# Substitutions in a nanobody against the ENOX1 RRM domain

A glutamate on a helix of the target lay at the heart of this site, touched by all three complementarity-determining regions (CDRs) of a nanobody. The target was the RRM domain of human Ecto-NOX disulfide-thiol exchanger 1 (ENOX1). All structures were predicted, and all changes in binding were computed from them rather than measured.

Target sequence: KTVFVGGLPENATEEIIQEVFEQCGDITAIRKSKKNFCHIRFAEEFMVDKAIYLSGYRMRLGSSTDKKDSGRLHVDFAQA

Starting nanobody: QVQLVETGGGLVQPGGSLRLSCTASGFTFSKHTMHWVRQAPGKGLEWLSSITAHNGYTSYADSVKGRFTISRDNAKNTLYLQMNSLQPDDTAVYFCARRDYSGGRLEMKYWGQGTQVTVSS

Folding the sequences together gives this model.
Amino acid sequence: KTVFVGGLPENATEEIIQEVFEQCGDITAIRKSKKNFCHIRFAEEFMVDKAIYLSGYRMRLGSSTDKKDSGRLHVDFAQA
Amino acid sequence: QVQLVETGGGLVQPGGSLRLSCTASGFTFSKHTMHWVRQAPGKGLEWLSSITAHNGYTSYADSVKGRFTISRDNAKNTLYLQMNSLQPDDTAVYFCARRDYSGGRLEMKYWGQGTQVTVSS
Repeated sequence: KTVFVGGLPENATEEIIQEVFEQCGDITAIRKSKKNFCHIRFAEEFMVDKAIYLSGYRMRLGSSTDKKDSGRLHVDFAQA
Repeated sequence: QVQLVETGGGLVQPGGSLRLSCTASGFTFSKHTMHWVRQAPGKGLEWLSSITAHNGYTSYADSVKGRFTISRDNAKNTLYLQMNSLQPDDTAVYFCARRDYSGGRLEMKYWGQGTQVTVSS
């Protein structure tokens, strides 16, 4: 029930990441690395499927960050 | 449909306190980060505070840190803002809001009607 999320912009805090992914469902755990990735655990498997659909989207943090952010998100099933 | 309704505004003297409430419906309130934003007369929008869903982490703008406290009661679908030590420059319409991530952008999408707070002697 965990996804890997890569491609995070440098200014993405754990709080902002969870705000982006909470639309997919209940987050039960989030673990952000110091680098540009994190792992997010959801309560149900269908929520993981919703999170996968965000793969390929940019993560733009408001209009004041209109200069080039990091690349696109990479969201995939986490390795067991 | 998403609805947010702010209450608790009014006239208060400098140094006074007010507690604002925001009642939410049309979405699962407990699963969303919530925000307070204000707009003073003739000015733009100013973000004030947020509270996350997962772990209840609170954040504040420097202008209100130490004076305002955000909280939530998920059983009542209600967001709160306790405002202490109010000054005339806190006079504004106060909104609760929820961001949405769409088209690769995280933006405020859902707003209440606002509640007027006036700080005047």

Numbering runs sequentially along each chain, making that glutamate target E19. Substituted residues always belong to the binder. Each variant was built on and compared with the baseline, the best design up to that point.

## K31→N

K31 in CDR1 lay against target D26 and formed a salt bridge with it. With asparagine there, the variant ranked far better and became the baseline. N31 still touched D26, but the salt bridge disappeared. Binder Y101 also lost a hydrogen bond to target Q23 and contact with L54, and binder L106 lost its backbone bond to target R60. These losses do not explain the gain.

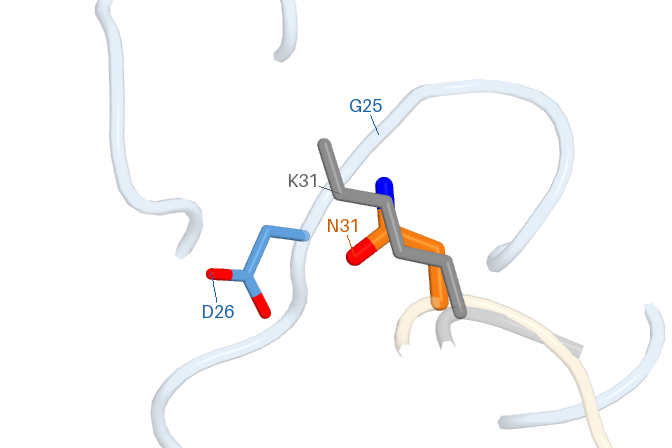
K31→N beside target G25 and D26, with the old side chain gray, the new one orange and target residues blue. In every panel, a dashed line is a polar contact in that particular model; the text counts only contacts that most of the models share.

## T52→S and Y101→L

T52 in CDR2 touched target E15 and Q18. Y101 in CDR3 rested against target V20, Q23 and M59 and hydrogen-bonded to the R58 backbone. Predicted affinity decreased sharply with serine and leucine in their places. The nanobody shifted: S52 bonded to target E22, while L101 met target E19 and Q23 and bonded through its backbone to target Y57. The smaller side chains may have failed to support the original orientation.

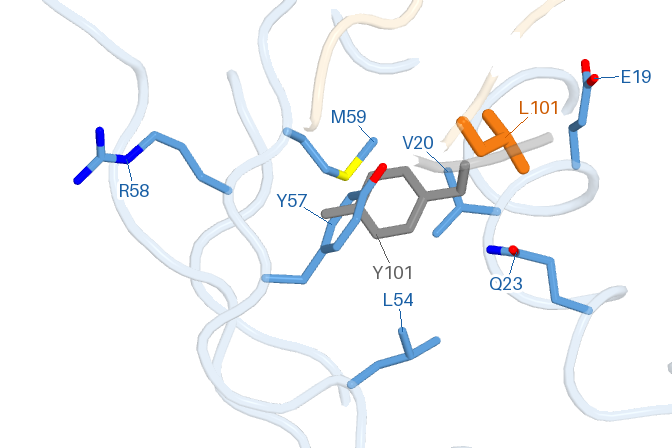
Y101→L among target E19, V20, Q23, L54, Y57, R58 and M59.

## R99→N and G104→R

In CDR3, R99 formed a salt bridge with target E19, and G104 made a backbone-to-backbone hydrogen bond with target R60. Substituting both was predicted to be severely damaging, and no reliable binding geometry emerged. Removing the charge beside E19 or adding one near R60 could each have been responsible.

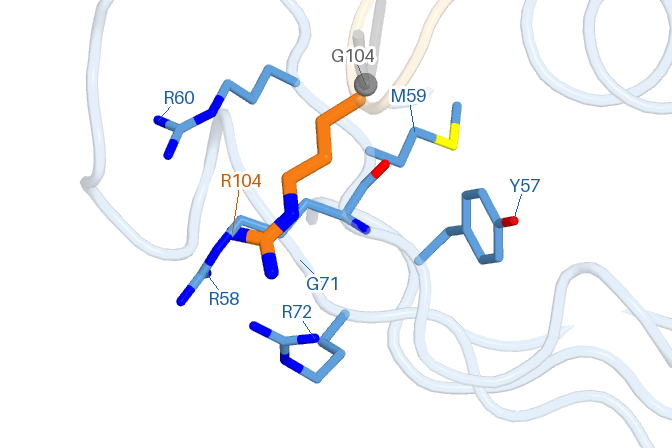
G104→R overlaid on the baseline pose, near target R58, M59, R60 and R72.

## A53→S and L106→I

A53 in CDR2 only grazed target Q18 and E22, whereas L106 in CDR3 sat against target E19 and V20. The variant ranked far worse and could not be placed with confidence. Isoleucine branches closer to the backbone than leucine and may have fitted the helix poorly, although the serine could also have contributed.

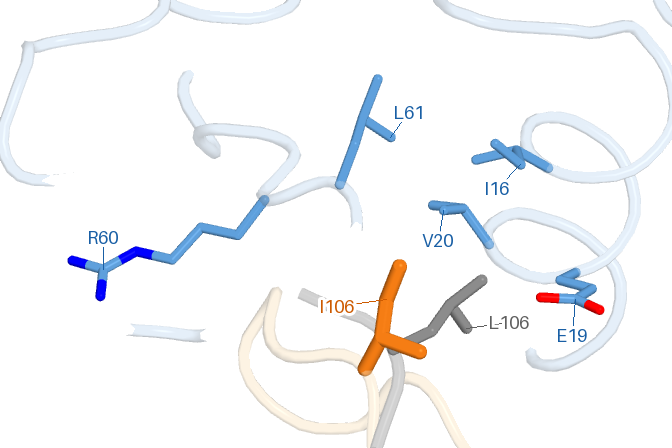
L106→I beside target I16, E19, V20, R60 and L61.

## T52→S

This substitution, now made alone, removed a methyl group from the residue touching target E15 and Q18. Predicted affinity decreased steeply. S52 scarcely reached either residue, and binder Y101 exchanged contact with target Q23 for L54. Since serine retains the hydroxyl, threonine's methyl probably supplied important packing.

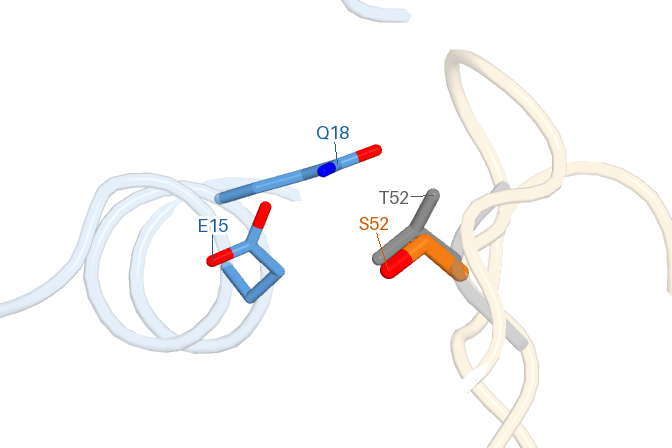
T52→S beside target E15 and Q18.

## R105→Y

R105 in CDR3 lay against target R60, despite their like charges, and hydrogen-bonded to the backbone of target G62. Tyrosine was predicted to be highly damaging, and its contacts remained uncertain. Arginine's reach and hydrogen bond apparently outweighed any repulsion.

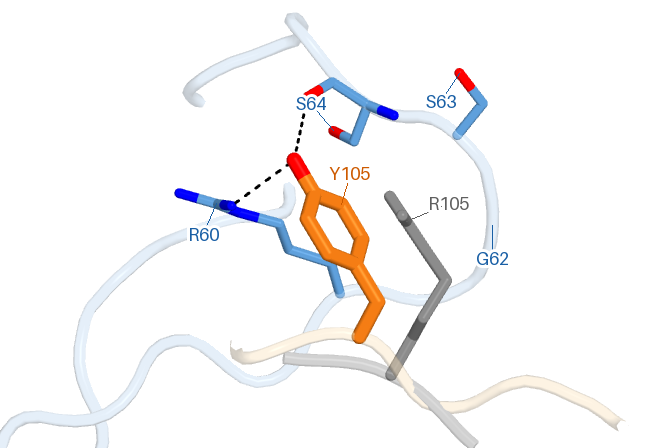
R105→Y near target R60, G62, S63 and S64.

## T52→G and Y101→A

These substitutions removed the side chain touching target E15 and Q18 and the ring touching V20, Q23 and M59. The variant ranked far below the baseline, with no dependable pose. Packing was probably lost at both sites.

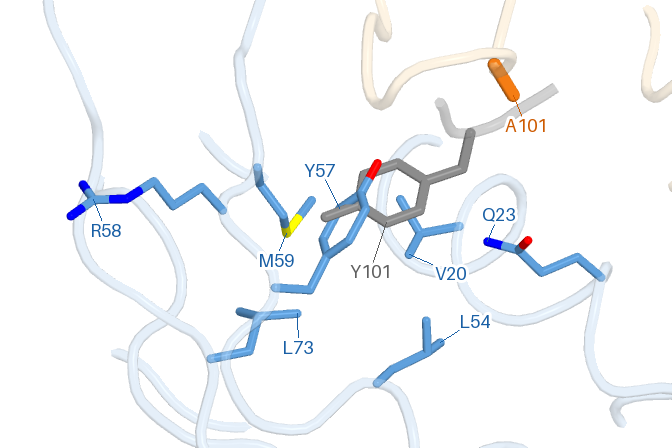
Y101→A facing target V20, Q23, L54, R58 and M59.

## Y101→I

Here only the tyrosine contacting target V20, Q23, M59 and the R58 backbone was replaced. A large decrease in predicted affinity followed, and the binding geometry was unresolved. Hydrophobic character alone seemed insufficient, since isoleucine offers neither a flat ring nor a hydroxyl for hydrogen bonding.

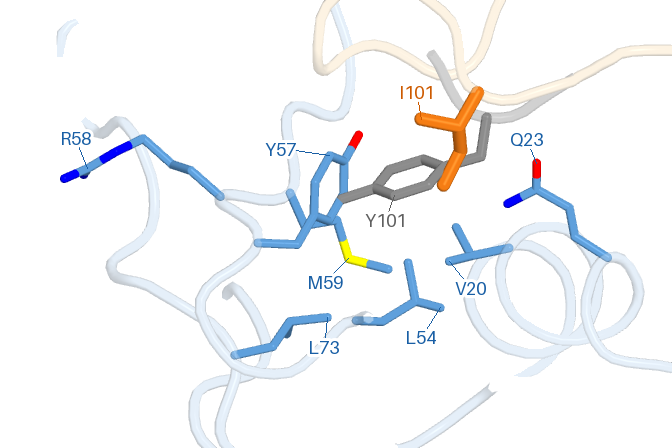
Y101→I facing target V20, Q23, L54, R58 and M59.

## H32→W and H54→L

H32 in CDR1 only brushed target E22. H54 in CDR2 touched target I27 and T28 and hydrogen-bonded to the I27 backbone. Together, the substitutions were predicted to be advantageous, and both joined N31 in the baseline.

W32 lay against target E22 and Q23, while binder Y101 lost its Q23 contact. Binder L54 gave up the hydrogen bond but extended along target I27, T28, A29 and I30. Broader packing probably compensated for the lost bond, though neither substitution was tested alone.

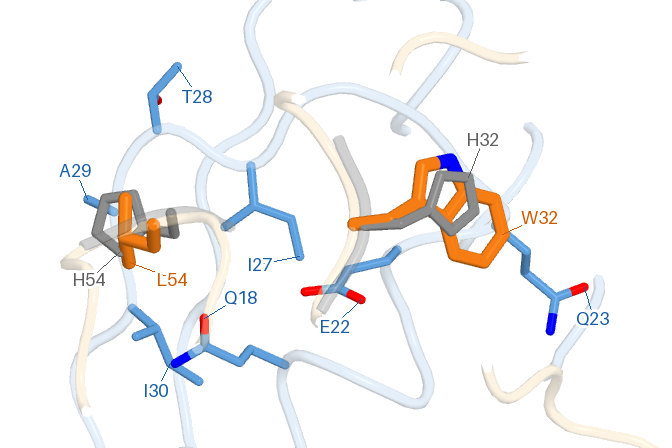
H32→W and H54→L with target Q18, E22, Q23 and I27 through I30.

## R99→K and G103→I

R99 paired with target E19, while G103 in CDR3 made only glancing contact with target R60. The double variant ranked far worse and gave no trustworthy pose. Lysine keeps the charge but may not reproduce arginine's hydrogen-bonding geometry. Alternatively, isoleucine may have distorted a loop that relied on glycine's flexibility.

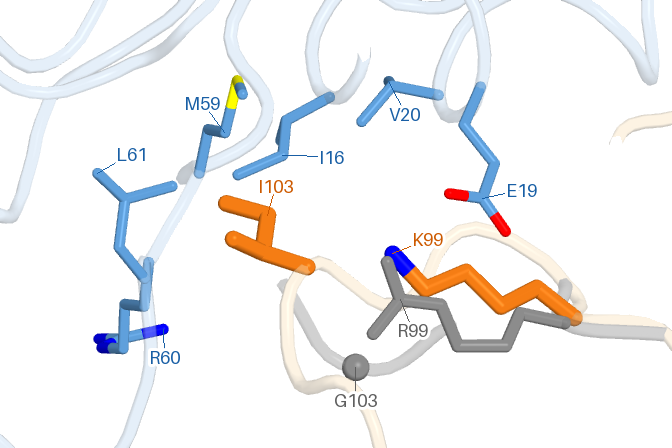
R99→K and G103→I overlaid on the baseline pose, near target E19, V20, M59 and R60.

## N31→D

N31 rested against target D26. Aspartate, similar in shape but negatively charged, was predicted to be severely damaging. No reliable contacts could be assigned, but repulsion from D26 was a plausible cause. Of the three residues tried here, the neutral one ranked best.

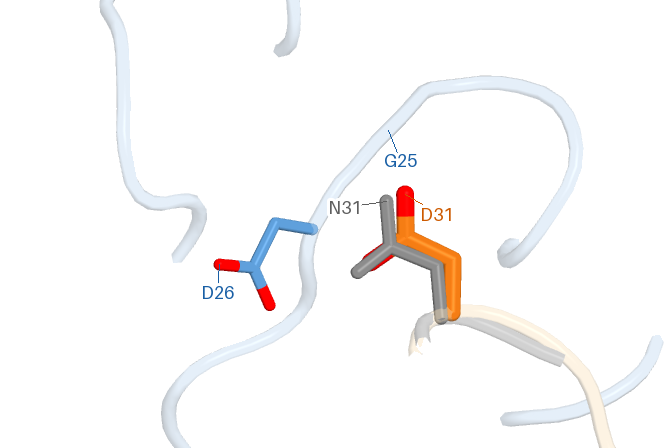
N31→D overlaid on the baseline pose, beside target G25 and D26.

## H35→R and L106→V

H35 in CDR1 hydrogen-bonded to target E19, and L106 touched both E19 and V20. Predicted affinity decreased greatly, leaving the nanobody's placement uncertain. Arginine may have been too long despite its complementary charge, or valine too short to preserve the packing.

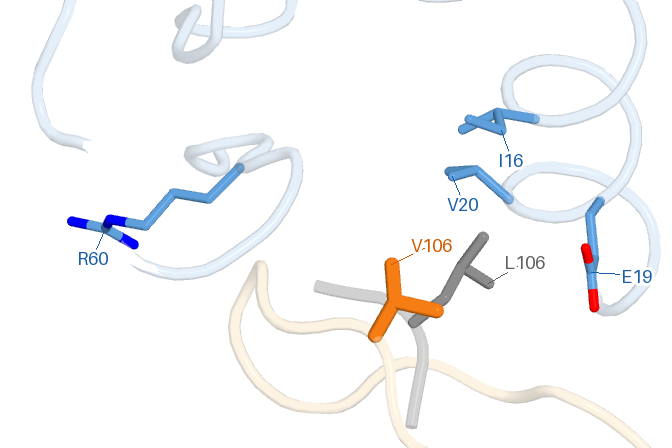
L106→V overlaid on the baseline pose, near target I16, E19, V20 and R60.

## Y57→H

Binder Y57 in CDR2 leaned on target E15. Histidine was predicted to be tolerated, ranking about the same, and the baseline kept tyrosine. H57 also touched E15, suggesting that either ring could provide this contact.

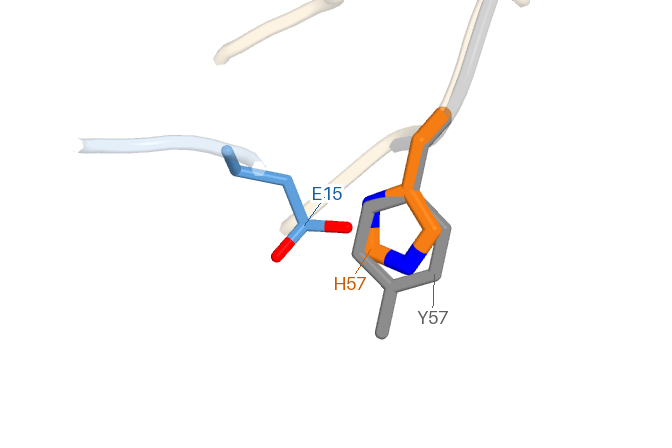
Binder Y57→H beside target E15.

## T33→N

T33 in CDR1 touched target E19 and hydrogen-bonded to E22 through both backbone and side chain. The asparagine variant ranked far worse and lacked a convincing pose. Its longer side chain probably could not match threonine's close fit between the two glutamates.

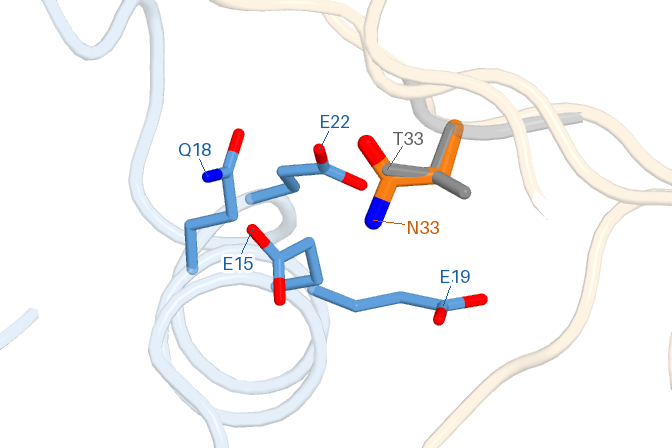
T33→N overlaid on the baseline pose, near target E15, Q18, E19 and E22.

## T33→N and G104→F

This pair altered the threonine contacting target E19 and E22 and the glycine bonded to the target R60 backbone. It was predicted to be strongly damaging, and the interface could not be modelled reliably. Because T33→N alone had caused a large loss, the effect of phenylalanine remained unclear.

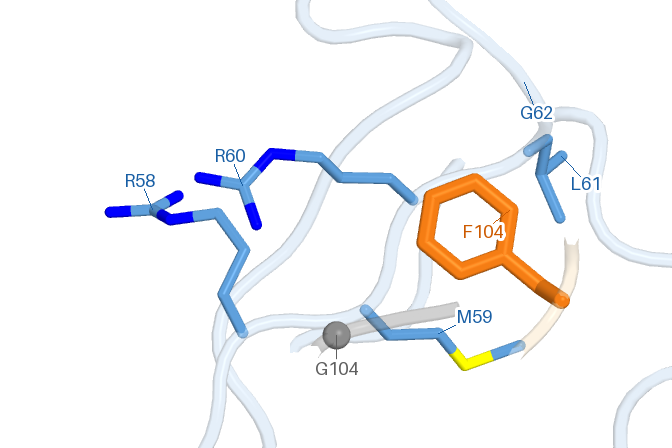
G104→F overlaid on the baseline pose, along target R58 through G62.

## A53→G and Y101→V

A53 lightly touched target Q18 and E22. In this baseline, Y101 lay against target V20, L54 and M59 and bonded to the R58 backbone. Shrinking both decreased predicted affinity markedly, with no clear pose. Loss of the tyrosine was a likely contributor, given Y101→I, but the effect of glycine was not isolated.

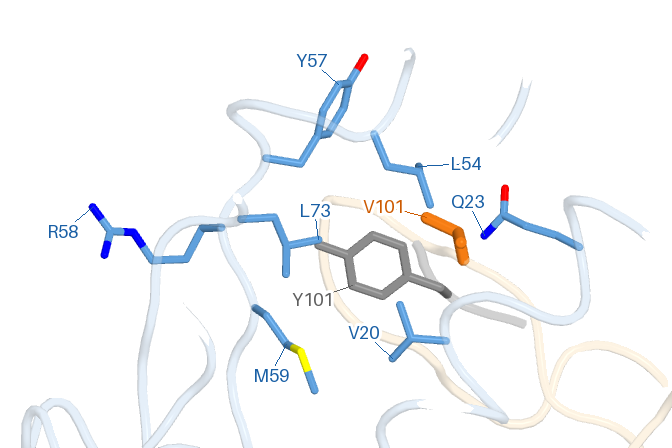
Y101→V overlaid on the baseline pose, facing target V20, L54, R58 and M59.

## The final design

The best design carried K31→N, H32→W and H54→L. It ranked far better than the start, and its interface was predicted with moderate confidence.

Final sequence: QVQLVETGGGLVQPGGSLRLSCTASGFTFSNWTMHWVRQAPGKGLEWLSSITALNGYTSYADSVKGRFTISRDNAKNTLYLQMNSLQPDDTAVYFCARRDYSGGRLEMKYWGQGTQVTVSS

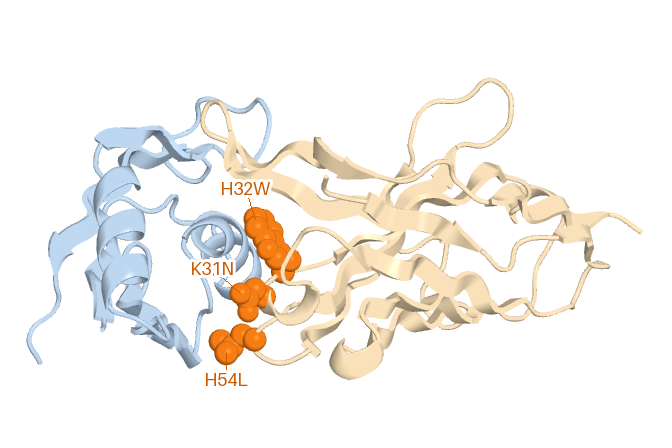
The final complex, with the target pale blue, the binder pale orange and side chains that differ from the start as orange spheres.

## What the predictions favored

Along the target's acidic helix, the predictions favored closely fitted polar residues: binder T33 bonded to E22, T52 against E15 and Q18, and H35 and R99 paired with E19. Binder L106 added nonpolar packing over E19 and V20, while binder position 57 accepted tyrosine or histidine. Along the target's R58 to G62 segment, they favored hydrogen bonds to the backbone from binder Y101, G104 and R105, with the tyrosine ring also covering target V20, L54 and M59. Elsewhere, they preferred neutral N31 beside target D26 and the hydrophobic pair of binder W32 and L54.

The clearest substitutions to avoid were a charged residue at 31, asparagine at 33, serine at 52, an aliphatic residue at 101 and tyrosine at 105. Changes at binder H35, A53, R99, G103, G104 and L106 ranked poorly but were tried only in pairs, so the case for preserving each was less certain.